Biochemist: The target is a DUF3263 domain-containing protein from Gordonia: MTVHQLRPNNERRNLPADNQTTPLDFLAQWYRHGGGSDQEIFETFGITSREYFSHILETLDDEHSDFSVATVAAIRSVARRRLWLAS

The starting binder is a nanobody: QVQLVESGGGLVQAGGSLRLSCAASGSIFIFHAVGWYRQAPGKQRDFLAVISRLGYTTYADSVKGRFTISRDNAKNTAYLQMNSLKVEDTAVYYCAAHEGYNRGKIYWGQGTQVTVSS

Here is the predicted structure of the unmutated complex.
């Protein structure tokens, strides 16, 4: 894996602690609208839709106490559909 | 610090092909995703394609099947192969490189003109 969103060079050392919208928070805003455009995902996160929605599915299994079961199910459904369409 | 220079634009007849290059100066290119955009006079800038650092690609519907984005990390260069060109593809083409992380900076090239004649 050559893109590590967690391993930017010197810029991580100089940036403040993360107060940005996380990938999951981004999708929480957009899942009712289909998950955000490929352009928005590239401009926000520097990755493709395939990479973004794969990341969501990987991290959604961890813990997300801020979301209801119904919201998590909806987010998962959108991510799966978008990943299928990108394949 | 990254600087991007587009090249390969020019005049081409409809149905023809062009290959655009986006050359990056500096050693940090391998951490960037690269996108291509275009802007015709009086229109908004259109997103065309992106290639991630890992080589994954996404295309806008308007160019899917006609345009191919690729990259050569050893040369710090990304490419846009444009086939089956139409007059409506006439625009200034820009590459953009993203730092590849949340809130990463986006670097833009100066643009290269593509003119497709009927």
């Amino acid at each position: 894996m050559t893109v590590h969103q967690l391993r930017p060079n010197n810029e991580r050392r100089n940036l403040p602690a993360d107060n940005q919208t996380t990938p999951l928070d981004f999708l929480a805003q957009w899942y009712r609208h289909g998950g955000g455009s490929d352009q928005e995902i590239f401009e926000t996160f520097g990755i493709t839709s395939r990479e973004y929605f794969s990341h969501i599915l990987e991290t959604l299994d961890d813990e997300h106490s801020d979301f209801s079961v119904a919201t998590v199910a909806a987010i998962r459904s959108v991510a799966r559909r978008r990943l299928w369409l990108a394949s | 610090q990254v600087q991007l220079v587009e090249s390969g634009g020019g005049l081409v007849q409809a149905g023809g092909s062009l290959r655009l290059s986006c050359a990056a100066s500096g050693s940090i290119f391998i951490f960037h995703a690269v996108g291509w955009y275009r802007q015709a006079p009086g229109k908004q800038r259109d997103f065309l394609a992106v290639i991630s650092r890992l080589g994954y690609t996404t295309y806008a519907d308007s160019v899917k099947g006609r345009f191919t984005i690729s990259r050569d990390n050893a040369k710090n260069t990304a490419y846009l192969q444009m086939n089956s060109l139409k007059v409506e593809d006439t625009a200034v083409y820009y590459c953009a490189a993203h730092e590849g992380y949340n809130r990463g900076k986006i670097y833009w090239g100066q643009g290269t003109q593509v003119t497709v004649s009927s």

How does it sit?

Structural biologist: All structures and outcomes here are computed predictions, untested by experiment. Numbering is sequential along each chain. Binder A33, Y37, V50 and H98 gather around F42 on a target helix, while framework F47 rests against target D38 and Q39. Binder Y37 and S52 hydrogen-bond to target E43 and E51, respectively.

Biochemist: What does the binder replacement R53P do?

Structural biologist: R53, in CDR2, has no steady target contact. Predicted affinity falls relative to the start. Proline only grazes target G46, and its ring may restrict the loop unfavorably.

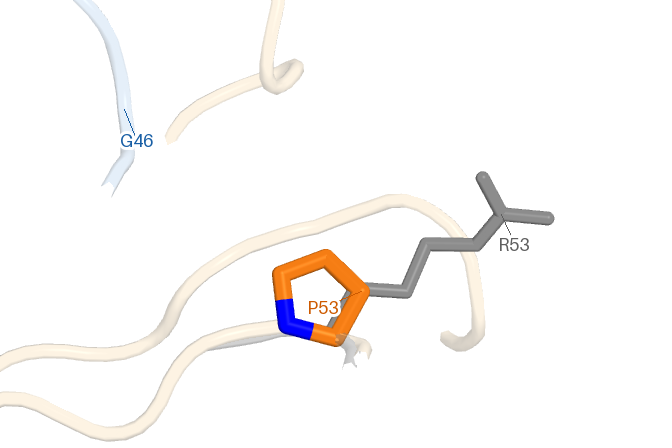
R53P near target G46, with the old binder overlaid on the new pose, the old side chain gray, the new one orange and the target blue. The close-ups each come from a single predicted structure, whose polar contacts are dashed; the text follows the consensus of the predictions, so the two can differ.

Biochemist: And G100F?

Structural biologist: G100, in CDR3, lightly brushes target F45 and G46. Predicted affinity decreases. Phenylalanine finds no steady partner and the binder shifts: its H98 gains a hydrogen bond to target F42's backbone, but its N102 leaves target F45. The loop may need glycine's small size or flexibility.

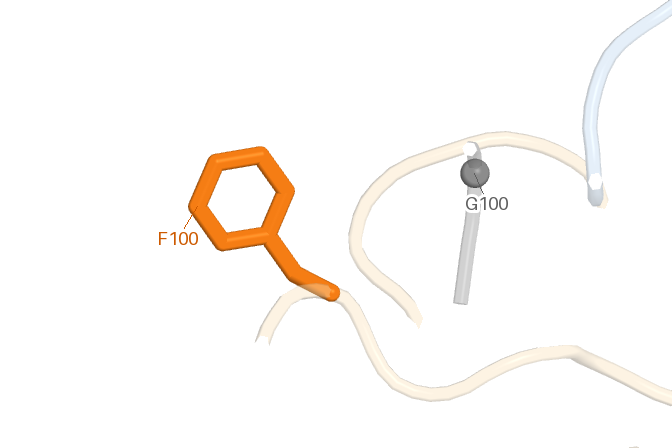
G100F, with the old binder overlaid on the new pose and no target residue close enough to draw.

Biochemist: What about S52G+H98R?

Structural biologist: S52, in CDR2, hydrogen-bonds to target E51. H98, in CDR3, lies against target F42, E43, F45 and G46 and bonds to E43's backbone. The pair is predicted to destabilize the complex greatly, and no reliable pose emerges. Losing the serine hydroxyl may matter, but the two effects aren't separated.

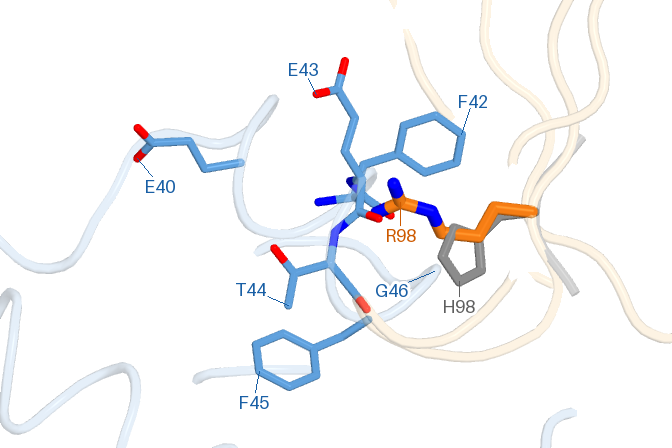
H98R overlaid on the earlier pose, near target F42, E43, F45 and G46.

Biochemist: How does V34F+S52F+I106F fare?

Structural biologist: V34, in CDR1, grazes target F42, S52 bonds to target E51, and I106, in CDR3, leans on target E43. Predicted affinity falls sharply, leaving the binder's placement uncertain. Three added rings may crowd the interface or the fold, and phenylalanine cannot supply serine's hydrogen bond.

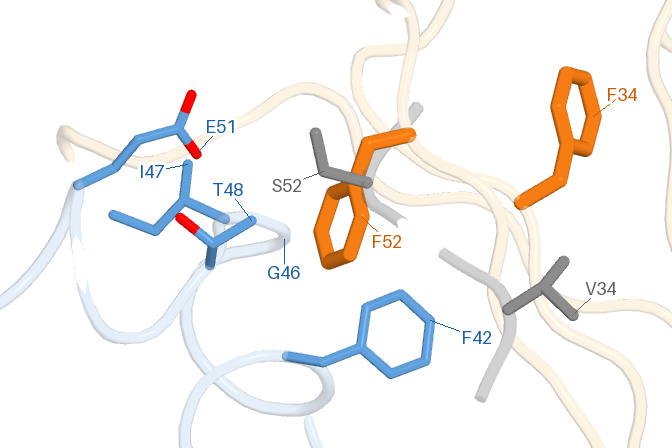
S52F and V34F with target F42, G46, I47, T48 and E51.

Biochemist: What happens with F31R?

Structural biologist: F31, in CDR1, has no consistent partner on the target. The replacement is expected to reduce affinity greatly. There is no dependable pose, and the contacts don't explain the loss. Perhaps the ring supports the loop's shape.

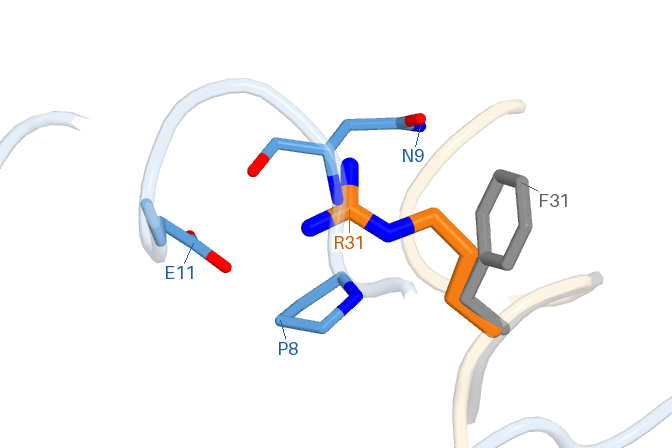
F31R overlaid on the earlier pose, near target P8, N9 and E11.

Biochemist: And A33V+V50L+N102H?

Structural biologist: A33, in CDR1, touches target F42 and G46, and V50, in CDR2, also meets F42. N102, in CDR3, bonds to target T21's backbone and rests on target F45. Predicted affinity decreases steeply, with no trustworthy arrangement. All three side chains grow, so crowding is plausible.

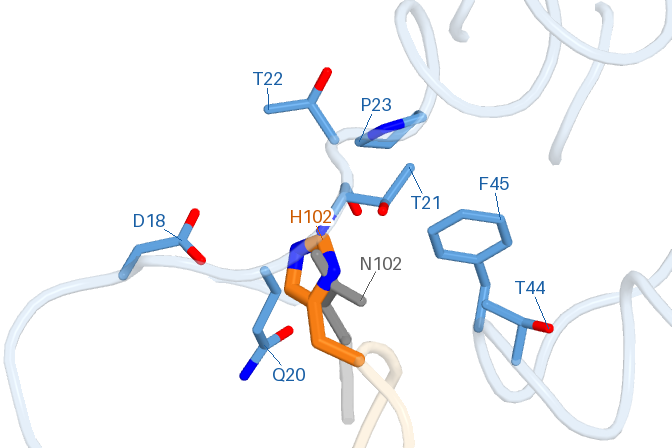
N102H overlaid on the earlier pose, near target Q20, T21 and F45.

Biochemist: What about A33V alone?

Structural biologist: It changes just the alanine against target F42 and G46. This mutant is predicted to destabilize the complex severely and cannot be placed reliably. Two extra methyl groups suffice, suggesting very little room there.

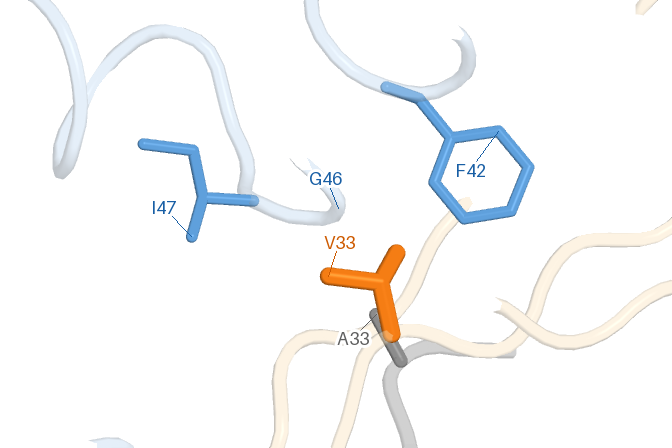
A33V overlaid on the earlier pose, near target F42, G46 and I47.

Biochemist: How about Y56S+H98R+Y101F?

Structural biologist: Y56, in CDR2, lies against target T48, R50 and E51. H98 meets target F42, E43, F45 and G46, while Y101, also in CDR3, skims target T44 and F45. Predicted affinity rises, and this mutant replaces the start as the best design so far.

The pose shifts. Binder S56 hydrogen-bonds to target T48 and still touches E51. Binder R98 bonds to the backbones of target E43 and T44. Binder F101 nestles against target P23, I47 and H55, with a backbone-to-backbone bond to F45. Removing the hydroxyl may suit that largely nonpolar patch, and arginine offers more hydrogen-bond donors, but no single replacement can take the credit.

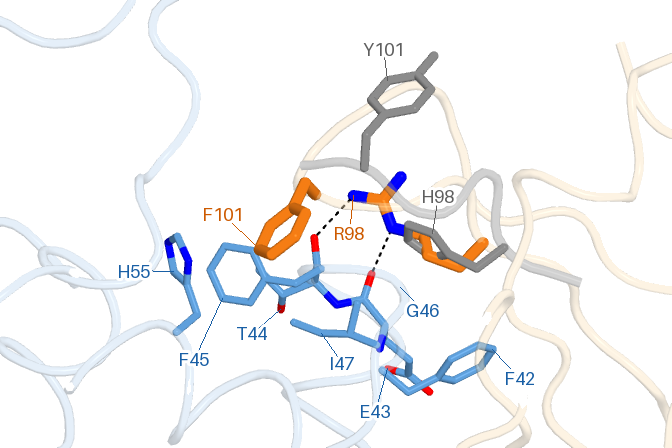
H98R and Y101F with target F42 through I47 and H55.

Biochemist: From that design, what does S52T+S56D+N102Y do?

Structural biologist: Binder S52, S56 and N102 hydrogen-bond to target E51, T48 and the T21 backbone, respectively. Predicted affinity falls a long way, and no clear pose remains. Aspartate may repel target E51, although either larger residue could also disturb the fit.

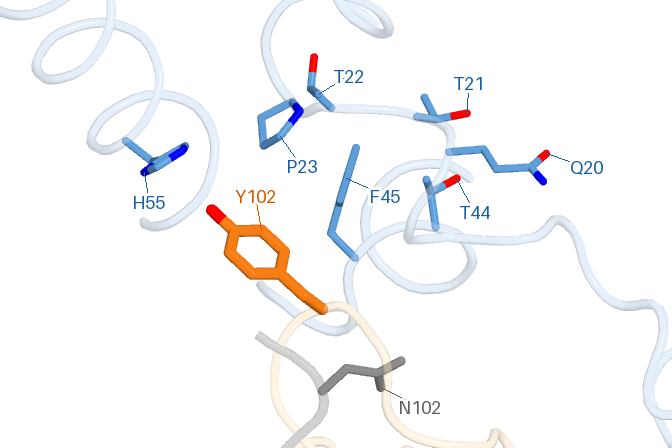
N102Y with target T21, P23, F45 and H55.

Biochemist: And V34N+S56A?

Structural biologist: V34 just reaches target F42, while S56 bonds to target T48 and touches E51. The pair is expected to reduce affinity substantially, with the geometry unresolved. Alanine lacks the bonding hydroxyl, and polar asparagine may upset a position that usually faces the nanobody's core.

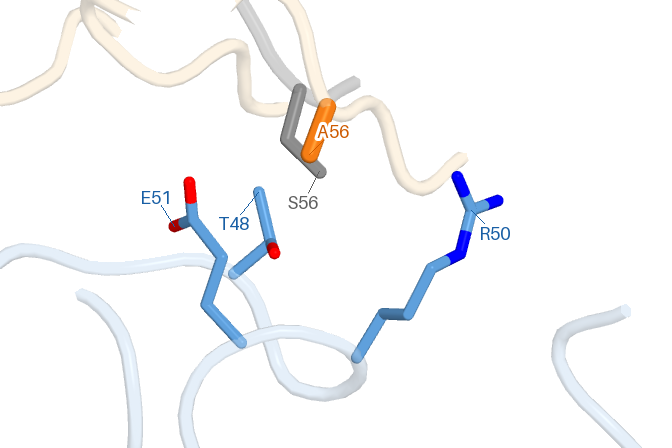
S56A with target T48, R50 and E51.

Biochemist: What does G100F do in this background?

Structural biologist: The glycine still brushes target F45 and G46. Predicted affinity decreases sharply, this time without a credible pose. Losses in both backgrounds suggest that this part of CDR3 accommodates a bulky ring poorly.

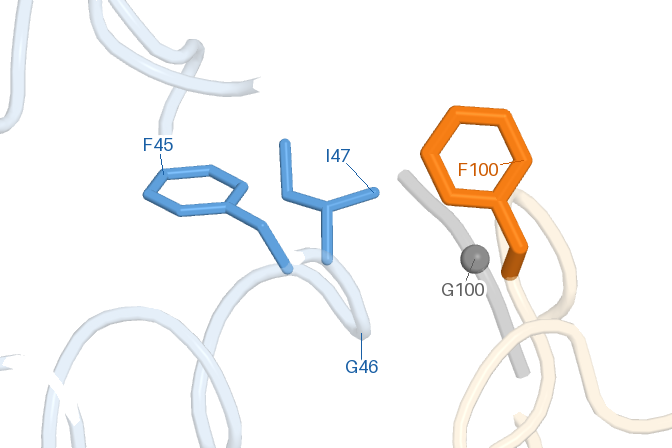
G100F overlaid on the earlier pose, near target F45, G46 and I47.

Biochemist: What about R98Y+G100R+I106K?

Structural biologist: R98 bonds to the backbones of target E43 and T44, G100 skims target F45 and G46, and I106 rests on target E43. The combination is predicted to destabilize the complex greatly, and placement is uncertain. Losing arginine's bonds, glycine's compactness or isoleucine's packing could each contribute.

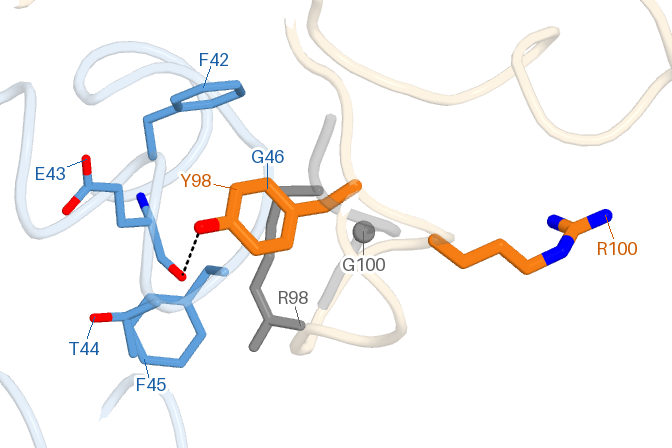
R98Y and G100R with target F42 through G46.

Biochemist: And I30R+T58P?

Structural biologist: I30, in CDR1, has no steady target contact, and T58, in CDR2, touches target D38. Predicted affinity increases, making this the best design so far.

Binder P58 meets target D38 and T48, while R30 has no regular partner. As the pose shifts, binder H32 gains contact with target I47 and a hydrogen bond to E51. Binder A33, S56 and R98 lose their packing against target G46, E51 and E43, respectively. The repositioning may explain the gain, but neither replacement is isolated.

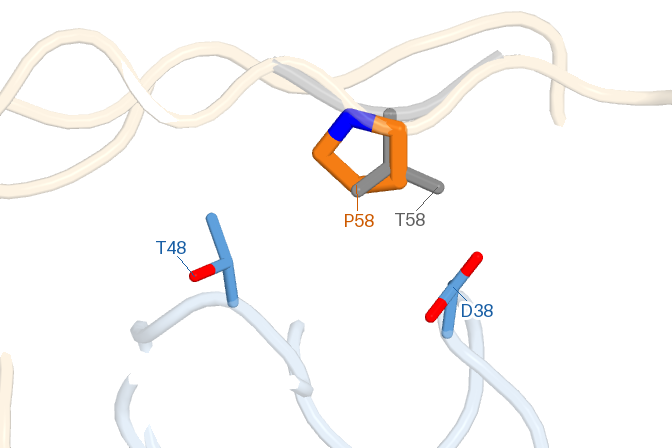
T58P near target D38 and T48, with the old binder overlaid on the new pose.

Biochemist: Building on that, how does G35W+N102H fare?

Structural biologist: G35, in CDR1, grazes target F42. N102 now lies against target F45, sharing a backbone-to-backbone bond. Predicted affinity falls steeply, with no reliable pose. Tryptophan may be too large beside F42, though histidine could contribute.

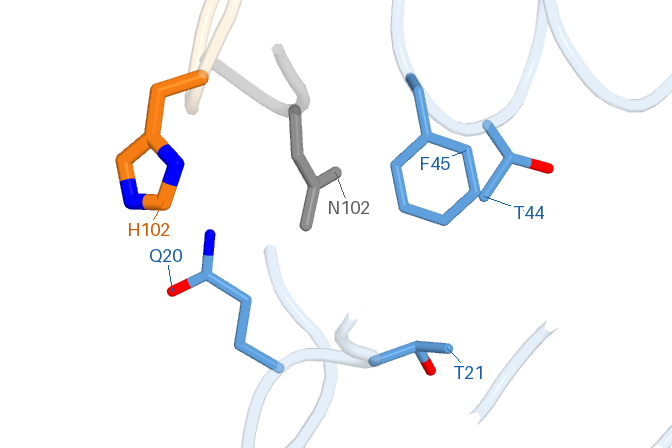
N102H overlaid on the earlier pose, near target Q20, T21, T44 and F45.

Biochemist: What happens with L54S+G100Y?

Structural biologist: L54, in CDR2, leans on target E51, and G100 lightly touches target F45 and G46. The pair is expected to reduce affinity. Binder S54 hydrogen-bonds to E51, but Y100 only skims F45, the pose shifts, and binder N102 loses its backbone bond to F45. Replacing glycine may cost more than the new bond returns.

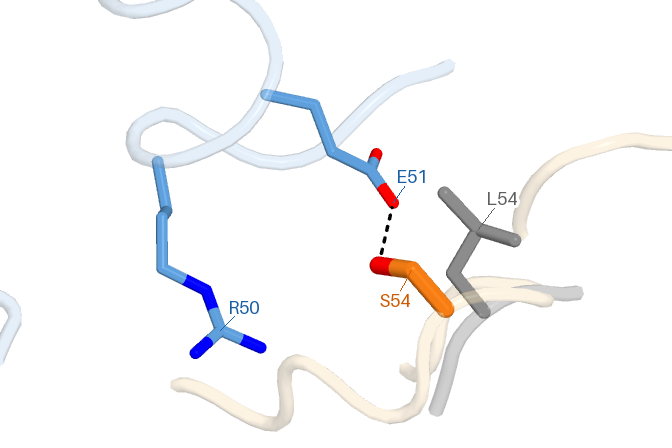
L54S with target R50 and E51.

Biochemist: And P58A?

Structural biologist: The proline sits against target D38 and T48. Predicted affinity rises, so alanine is kept. It scarcely reaches D38, but the binder shifts: its A33 regains target G46, and its S56 regains target E51 and bonds to R50. Binder H32 loses target I47 and E51. A smaller, less constrained residue may let CDR2 settle better.

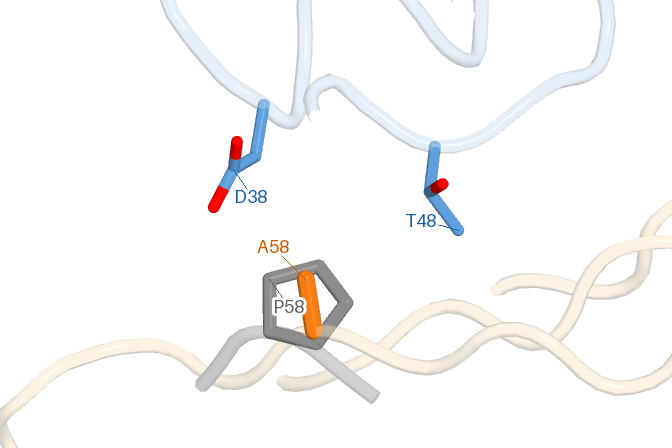
P58A with target D38 and T48.

Biochemist: Which design is best overall?

Structural biologist: The one carrying I30R+Y56S+T58A+H98R+Y101F: QVQLVESGGGLVQAGGSLRLSCAASGSIFRFHAVGWYRQAPGKQRDFLAVISRLGSTAYADSVKGRFTISRDNAKNTAYLQMNSLKVEDTAVYYCAAREGFNRGKIYWGQGTQVTVSS

Its predicted affinity is far above the start's, and its modelled interface is moderately confident.

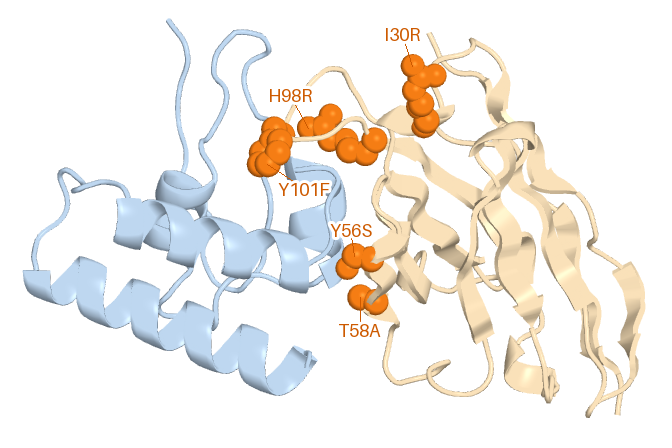
The final complex, with the target pale blue, the binder pale orange and side chains that differ from the start as orange spheres.

Biochemist: So what does this target want from a binder?

Structural biologist: The predictions favor a snug nonpolar seat for target F42, formed by small binder residues A33, V50 and A96 with aromatic Y37. Binder F47 and I106 add packing along the same helix. They favor serines at binder positions 52 and 56, bonding to target E51, T48 and R50, and alanine over proline at binder position 58. In CDR3, they favor arginine at 98 to reach the target backbone and phenylalanine at 101 against target P23, I47 and H55, although the gains at 56, 98 and 101 are seen only together.

They disfavor enlarging binder A33 or G100, and losing binder F31 to arginine or R53 to proline, even though neither steadily touches the target. Changes to binder S52 or N102 also warrant caution, but that evidence comes only from combined replacements.